Student: The target is protein tyrosine/serine phosphatase from Paenibacillus, and the starting binder is a nanobody. Residues are numbered straight along each chain as shown, not by an antibody scheme.

Target sequence: MTHYAIDPVSRIIPYQGANNFRDMGGYETEDGRRVKYGLFFRSAELHGLTENDLLHLHTLGIRTVLDYRHEQEAALKPDPAIAGAVYECIPAFAADLPIAAAQSHTMEELLGGAQTGGFGPEMLAGFYAKLPFGNASYRRLMDLIQEPERLGLLHHCAAGKDRTGVGSALILLALGVPEETVMLDYLLTNEGLASFKAEILARIAPALDERALQGFQAIMAAKPEYLNAALDAIKERYGSYEAYFEQEYGLTAGRLDALRSYCLETI

Starting binder sequence: QVQLVESGGGLVRTGGSLRLSCAASGSSSNMDLIKWYRQAPGLQREWIATIIGWWLVLYASSVEGRFTGSRENEETVYLYLNNLEPEDTAVYYCEVGPLKDEPDYWGQGTQVTVSS

Computed backbone of the complex, before any changes:
Amino acid sequence: MTHYAIDPVSRIIPYQGANNFRDMGGYETEDGRRVKYGLFFRSAELHGLTENDLLHLHTLGIRTVLDYRHEQEAALKPDPAIAGAVYECIPAFAADLPIAAAQSHTMEELLGGAQTGGFGPEMLAGFYAKLPFGNASYRRLMDLIQEPERLGLLHHCAAGKDRTGVGSALILLALGVPEETVMLDYLLTNEGLASFKAEILARIAPALDERALQGFQAIMAAKPEYLNAALDAIKERYGSYEAYFEQEYGLTAGRLDALRSYCLETI
Amino acid sequence: QVQLVESGGGLVRTGGSLRLSCAASGSSSNMDLIKWYRQAPGLQREWIATIIGWWLVLYASSVEGRFTGSRENEETVYLYLNNLEPEDTAVYYCEVGPLKDEPDYWGQGTQVTVSS
Repeated sequence: MTHYAIDPVSRIIPYQGANNFRDMGGYETEDGRRVKYGLFFRSAELHGLTENDLLHLHTLGIRTVLDYRHEQEAALKPDPAIAGAVYECIPAFAADLPIAAAQSHTMEELLGGAQTGGFGPEMLAGFYAKLPFGNASYRRLMDLIQEPERLGLLHHCAAGKDRTGVGSALILLALGVPEETVMLDYLLTNEGLASFKAEILARIAPALDERALQGFQAIMAAKPEYLNAALDAIKERYGSYEAYFEQEYGLTAGRLDALRSYCLETI
Repeated sequence: QVQLVESGGGLVRTGGSLRLSCAASGSSSNMDLIKWYRQAPGLQREWIATIIGWWLVLYASSVEGRFTGSRENEETVYLYLNNLEPEDTAVYYCEVGPLKDEPDYWGQGTQVTVSS
């Protein structure tokens, strides 16, 4: 009954088999309302959920799982069946296939760098800057949040940081949550991944030189410059989030009002 | 039981390229963490690269910029060796395992020989 006490600061539900799992509700909006609990959840990958975890997860009323992972990632670590939920997998990274080419050639060309196989913080920020545009995953996300019967929406990727972090920011921005608060939600991922990062480090640190270790730390962290790369790109291209939602997704002011009427509550 | 087979080694001239493979079979365990090592005659084993999941590859300074690691699918990873030098001559090994458990599964290695 109390196995899953939520840390009120980090908001993490401490599932044994999933990291970074939290309800996205409870944030205040600019107009003085609050995002309802039970509508939107975010997480790292779900493959490791135990039977006890799944019993608790069932109480959350999940009706849709949106998986941002590449098909091969999902095949390696498939999600468990979640009773009452429809599963959809739509890859959010444009350079998903083949992974080798994306890391060595596509990344280098996309970012204009001469790097020949290293994946670094600058390249990751470059990916964030591309994610909000022409993205089938986020187009589907914006459709799903407008369908009340599809909420309890759980969206995730591998770590719940990058692809899920941008998706989470888009949800909260559409609901009118202030950008400062959106950044705070993004940065909670550092707490949500602390144990996962420590486990990886225990396995790899003896071999790593200092440069490789610093690179790992930087890539595995949620940093303001990563999310800001996406948010700044939106503002540069569209001038405002309202114009972005309307032009990219057809989320007019009227549709945003309808979404907010359903998803927000008076404090 | 996990069985690992490295392949793709061979004899190549200086400046040449090879693609090494590490293939796992007979296991339902996820390959979350893949490490590449090499060992030249008379030297200690040297870490080359670590592949974490699908996206993150960490490289030793000695090979950064010349070697590229990648994952092909849930059972197979590659190491692309470019601009090879005689000092790269070694037996190359992969090691795989899940992030949380610690059994090291090693293959028998694949020989890379770089001639002048």

Every structure and every binding outcome discussed here is a computed prediction, not a measurement.

Student: Take phenylalanine in place of Leu99, in the binder's CDR3. Leu99 rests against the target's Ile200. What does the substitution do?

Tutor: Predicted binding is essentially unchanged, so the starting design stays the best so far. Phe99 sits against the target's Arg203 instead of Ile200, and the neighbouring Pro98 loses its backbone hydrogen bond to Arg203. The likely reading is that one contact is exchanged for another, with no net gain.

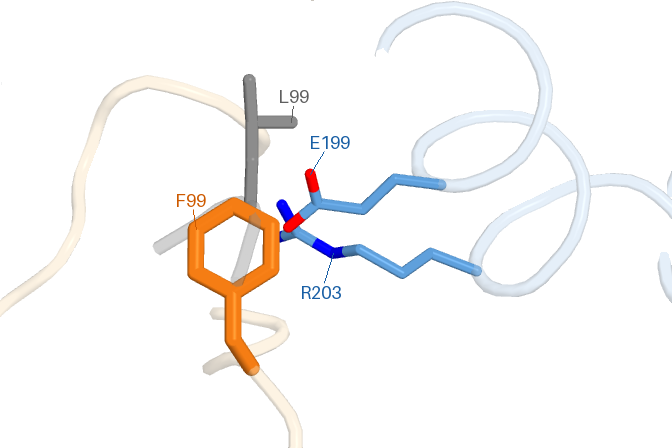
Phenylalanine in place of Leu99, with the old side chain gray, the new one orange, and the target's Glu199 and Arg203 blue. Here and below, any dashes link polar atoms that lie close in one sampled model; some don't hold up in repeat predictions, and the text doesn't count them.

Student: Next, phenylalanine in place of Leu58, in CDR2. Leu58 lies against the target's Leu208 and Phe216. How does this variant compare with the starting design?

Tutor: The two rank about level, and the starting design is kept. Phe58 holds both contacts and adds Ala212. Elsewhere, the binder's Trp55 and Thr68 gain contacts, while Ile52 and Trp54 each lose one. The pocket probably accepts either greasy side chain.

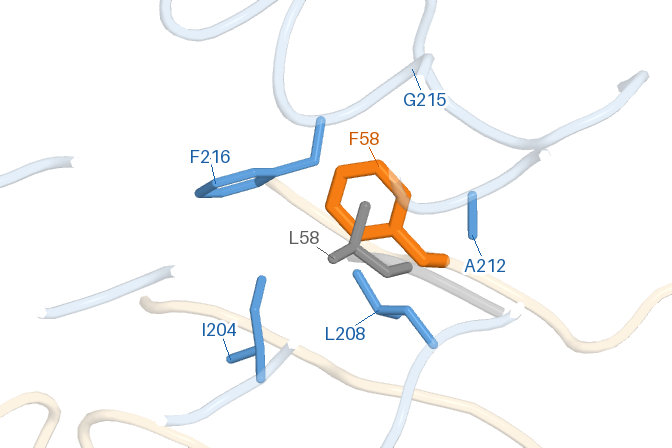
Phenylalanine in place of Leu58, near the target's Ile204, Leu208, Ala212, Gly215 and Phe216.

Student: What about aspartate in place of Lys35, in CDR1? The lysine side chain hydrogen-bonds to the backbone of the target's Arg203, but its positive charge is also close to that arginine's.

Tutor: This substitution is predicted to be highly damaging, and the starting design remains the best so far. The model cannot place Asp35 reliably, so there are no new contacts to interpret. Removing the like charge might have been expected to help, so charge alone does not explain the result. Losing the longer side chain and its hydrogen bond may matter more.

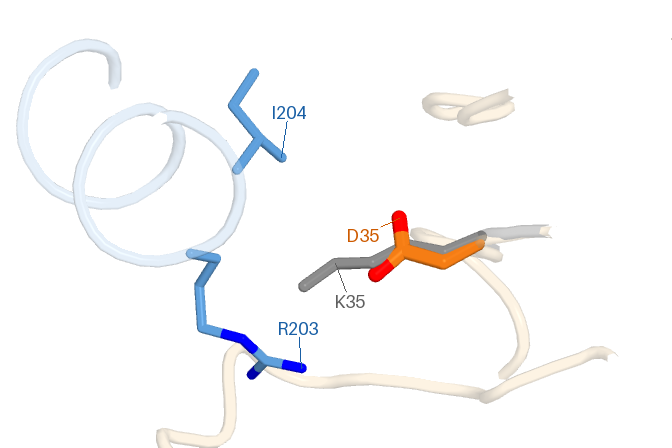
Aspartate in place of Lys35, laid onto the earlier design's pose, with the target's Arg203 and Ile204.

Student: Also in CDR1, consider asparagine in place of Asp32, which forms a salt bridge with the target's Lys77.

Tutor: It is predicted to impair binding, and it is not carried forward. Asn32 has no dependable position in the model. Asparagine is close to aspartate in size but uncharged, so the likeliest cause is the lost salt bridge.

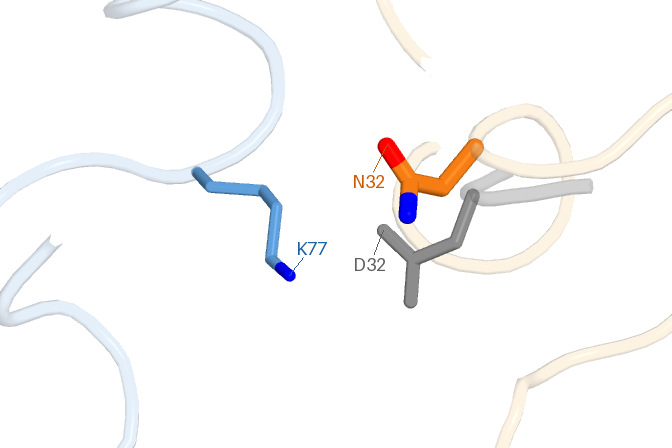
Asparagine in place of Asp32, with the target's Lys77.

Student: Back at position 99, what if isoleucine takes the place of Leu99, which sits against Ile200 of the target?

Tutor: This variant ranks higher than the starting design and becomes the best design so far. Ile99 keeps Ile200, adds the target's Phe196 and Glu199, and makes a backbone hydrogen bond to Arg203. The binder's Glu64, Arg71 and Lys100 also gain contacts. Leucine and isoleucine are equally greasy and equal in size, so the benefit probably comes from the different branching of the side chain.

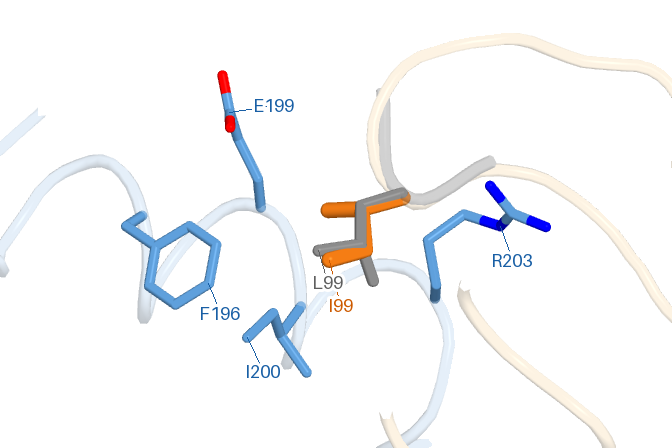
Isoleucine in place of Leu99, with the target's Phe196, Glu199, Ile200 and Arg203.

Student: Now four substitutions together on that design: lysine in place of Leu33, isoleucine in place of Val57, isoleucine in place of Tyr59 and glutamate in place of Gly97. Leu33, in CDR1, lies against the target's Arg203 and Ile204. In CDR2, Val57 has no steady contact and Tyr59 grazes Ala212. Gly97, in CDR3, just reaches Arg203.

Tutor: The combination ranks far lower, so the isoleucine-99 design stays in place. None of the four new residues is positioned with confidence. Putting a positive charge at 33, beside Arg203, is a plausible problem, but the four changes cannot be separated.

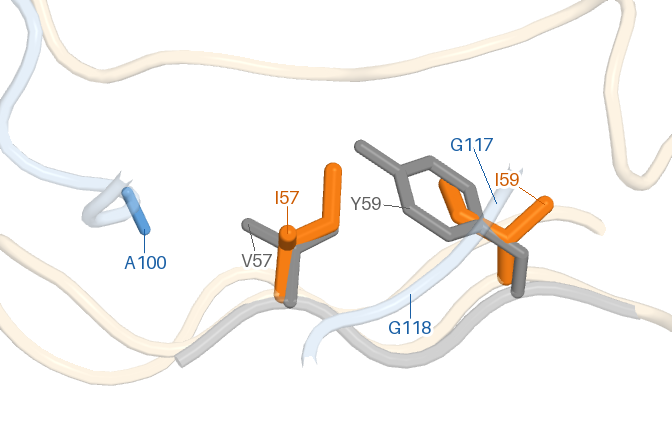
Isoleucine in place of Val57 and of Tyr59, laid onto the earlier design's pose, with the target's Ala100, Gly117 and Gly118.

Student: How about phenylalanine in place of Ile52, in CDR2? The isoleucine touches the target's Ile200 and Phe216.

Tutor: Predicted binding is reduced, and the best design so far does not change. The binder shifts on the target. Phe52 meets Phe196 and Ile200 but no longer Phe216, while Ile99 gives up Phe196 and Glu64 loses its hydrogen bond to the backbone of Gly118. The bulkier ring may be crowding neighbours that isoleucine leaves undisturbed.

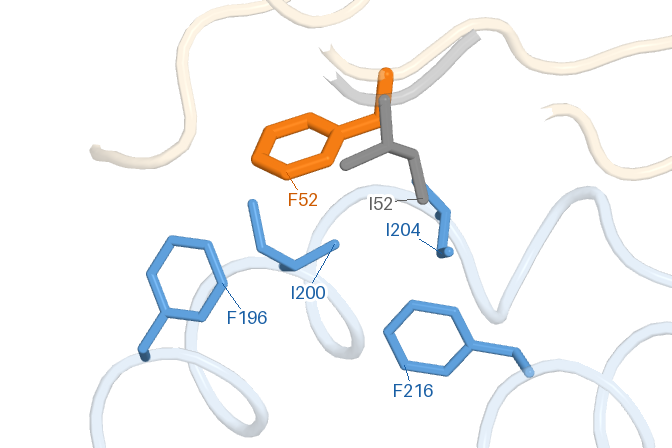
Phenylalanine in place of Ile52, with the target's Phe196, Ile200, Ile204 and Phe216.

Student: Here is another group of four: glutamine in place of Leu33, leucine in place of Val57, glutamate in place of Gly97 and aspartate in place of Glu102. Leu33 rests on Arg203 and Ile204, Val57 has no steady contact, and Gly97 and Glu102, both in CDR3, make only marginal contact with Arg203.

Tutor: Together they are predicted to be severely damaging, and the group is dropped. The model gives no trustworthy placement for any of them. Polar glutamine is a doubtful replacement for leucine against Ile204, yet the contacts cannot show which change does the harm.

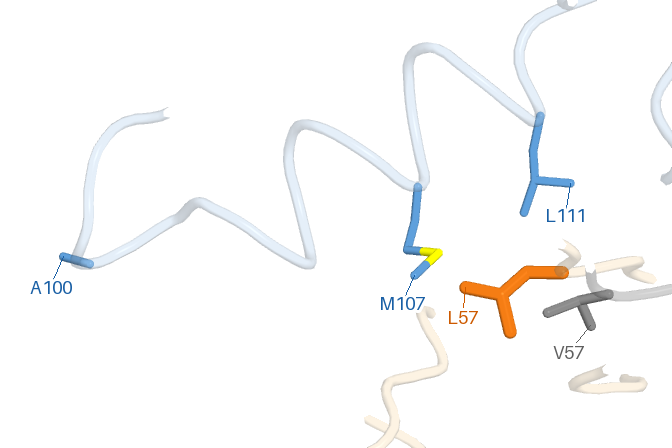
Leucine in place of Val57, with the target's Ala100, Met107 and Leu111.

Student: Return to Lys35, with its hydrogen bond to the backbone of Arg203 and its like charge nearby. What does tryptophan do there?

Tutor: It is predicted to improve binding, and this variant becomes the best design so far, now carrying Ile99 and Trp35. Trp35 spreads over the target's Arg203 and Ile204. The gain comes despite lost contacts at the binder's Ser61, Glu64 and Arg71. A large aromatic surface with no positive charge probably suits this spot better than lysine.

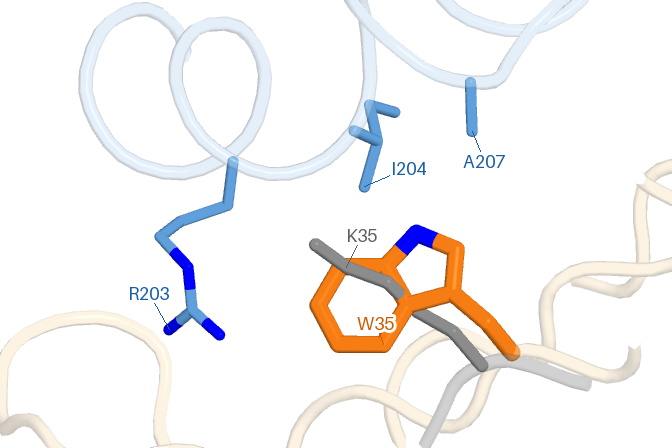
Tryptophan in place of Lys35, with the target's Arg203, Ile204 and Ala207.

Student: On that design, what about alanine in place of Tyr59? The tyrosine lies against the target's Gly117 and Gly118, and its backbone hydrogen-bonds to Arg211.

Tutor: The variant ranks far lower and is set aside. Ala59 only brushes Leu208, and the whole pose moves. The binder's Leu33 loses Arg203 and Ile204, and its Asp32 ends up near the target's Glu45, a like charge. Alanine is probably too small to fill the space beside the two glycines.

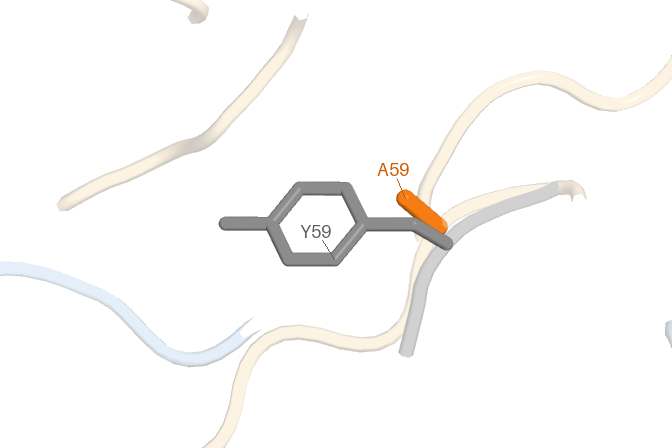
Alanine in place of Tyr59, with the old binder laid onto the new pose and no target residue close enough to be drawn.

Student: Consider arginine in place of Pro98, in CDR3, where the proline's backbone hydrogen-bonds to Arg203.

Tutor: This one is predicted to diminish binding greatly, so the Trp35 design is retained. Arg98 has no settled position in the model. A likely reason is repulsion, since the new positive charge enters a region that already holds the target's Arg203 and Lys77.

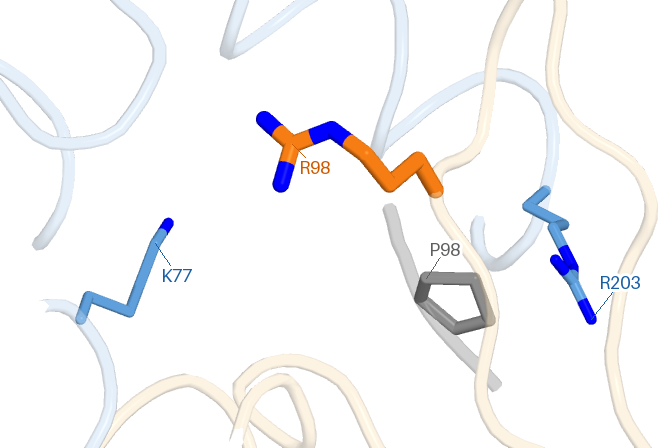
Arginine in place of Pro98, with the target's Lys77 and Arg203.

Student: Another combined variant has phenylalanine in place of Leu33, Leu58 and Pro98, plus tyrosine in place of Lys100. Leu33 touches Arg203 and Ile204, Leu58 touches Leu208 and Phe216, Pro98 has its backbone bond to Arg203, and Lys100, in CDR3, lies against Glu199.

Tutor: Predicted binding is reduced, and the combination is not kept. Phe33 gains Ile200, Phe58 trades Leu208 for Ala212 and Gly215, and Phe98 keeps the backbone bond. However, Tyr100 leaves Glu199 and barely meets His47, while Ile99 loses its backbone bond to Arg203. More aromatic surface does not bring a better rank here, and no single substitution can be blamed.

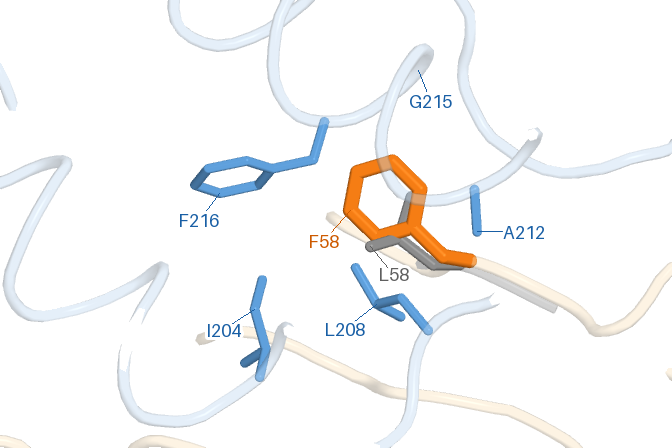
Phenylalanine in place of Leu58, with the target's Ile204, Leu208, Ala212, Gly215 and Phe216.

Student: What happens with phenylalanine in place of Ile99, which now touches Phe196, Glu199 and Ile200 and has a backbone hydrogen bond to Arg203?

Tutor: It is predicted to be very damaging, and Ile99 stays. Phe99 cannot be placed with confidence. Its larger ring probably does not fit the space that isoleucine fills.

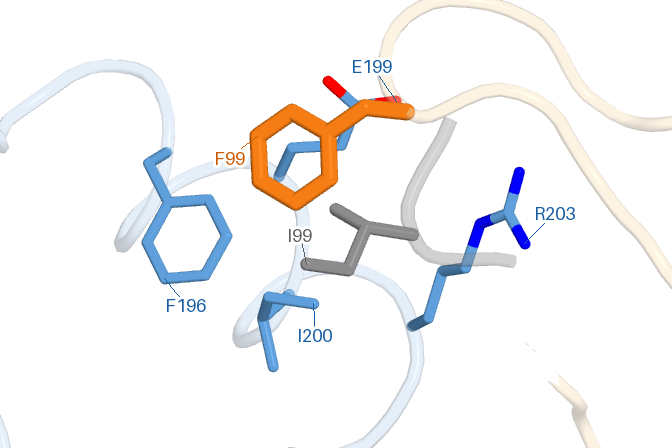
Phenylalanine in place of Ile99, with the target's Phe196, Glu199, Ile200 and Arg203.

Student: Now glutamate in place of Asp32, isoleucine in place of Leu56, leucine in place of Tyr59 and glutamate in place of Pro98, all together. Asp32 has its salt bridge with Lys77, Leu56, in CDR2, touches Phe119 and Ile219, Tyr59 covers Gly117 and Gly118 with a backbone bond to Arg211, and Pro98 has its backbone bond to Arg203.

Tutor: The group is predicted to boost binding, and this variant becomes the best design so far. Glu32 keeps the salt bridge and also rests against Lys77. Ile56 retains Ile219, Leu59 still covers both glycines, and Glu98 keeps the backbone bond. Val57 gains a backbone bond with Phe119 and Ser61 a hydrogen bond to Asp209, although Ile99 loses its backbone bond and Lys100 loses Glu199. Keeping the main contacts while adding negative charge near Lys77 and Arg203 may help, but the gain belongs to the group.

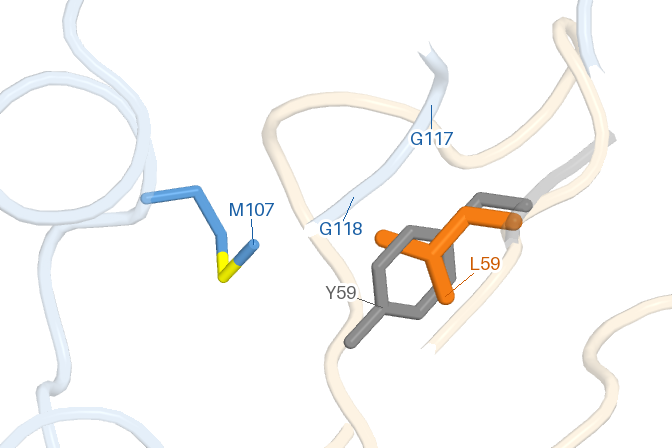
Leucine in place of Tyr59, with the target's Met107, Gly117 and Gly118.

Student: Which design is the overall best, and how does it compare with the start?

Tutor: It is this last one, with Glu32, Trp35, Ile56, Leu59, Glu98 and Ile99. It ranks far higher than the starting design, and its interface is modelled with confidence.

Final binder sequence: QVQLVESGGGLVRTGGSLRLSCAASGSSSNMELIWWYRQAPGLQREWIATIIGWWIVLLASSVEGRFTGSRENEETVYLYLNNLEPEDTAVYYCEVGEIKDEPDYWGQGTQVTVSS

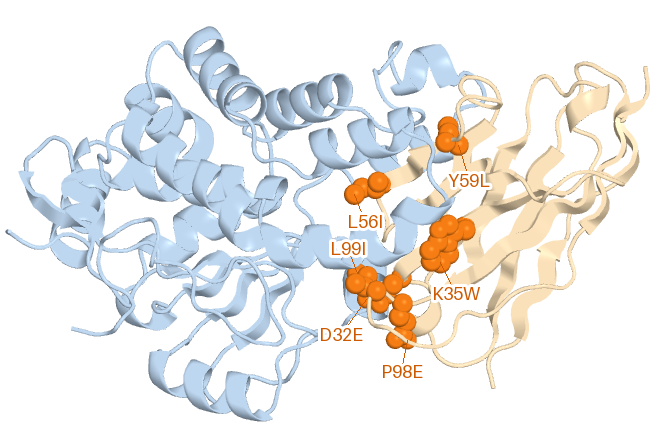
The whole final complex, with the target pale blue, the binder pale orange, and the side chains that differ from the start shown as orange spheres.

Student: So what does this target want from a binder?

Tutor: The predictions favor a greasy centre with acidic groups near the target's positive charges. At 99, isoleucine is preferred against Phe196, Glu199 and Ile200; phenylalanine gains nothing over leucine and does far worse than isoleucine. At 35, a broad aromatic suits Arg203 and Ile204, lysine is weaker, and aspartate is to be avoided. Position 52 favors isoleucine over phenylalanine, while 58 takes leucine or phenylalanine about equally when changed alone.

Position 32 needs a negative charge facing Lys77: asparagine loses rank, and glutamate works within a successful group. Position 59 needs enough bulk to cover Gly117 and Gly118. Tyrosine does this, leucine does so within that same group, and alanine fails badly. At 98, the backbone contact with Arg203 survives several side chains, but arginine is a poor choice; glutamate is supported only as part of the group.

Some advice stays tentative. Leu33 is worth keeping against Arg203 and Ile204, though its replacements were tried only in combinations. Glutamate at 97 appears in two groups that fare far worse, which is a reason for caution, not proof. Trp47, Trp54, Trp55 and Glu64, which pairs with Arg211, also contribute contacts in the final model, but no substitution tests them.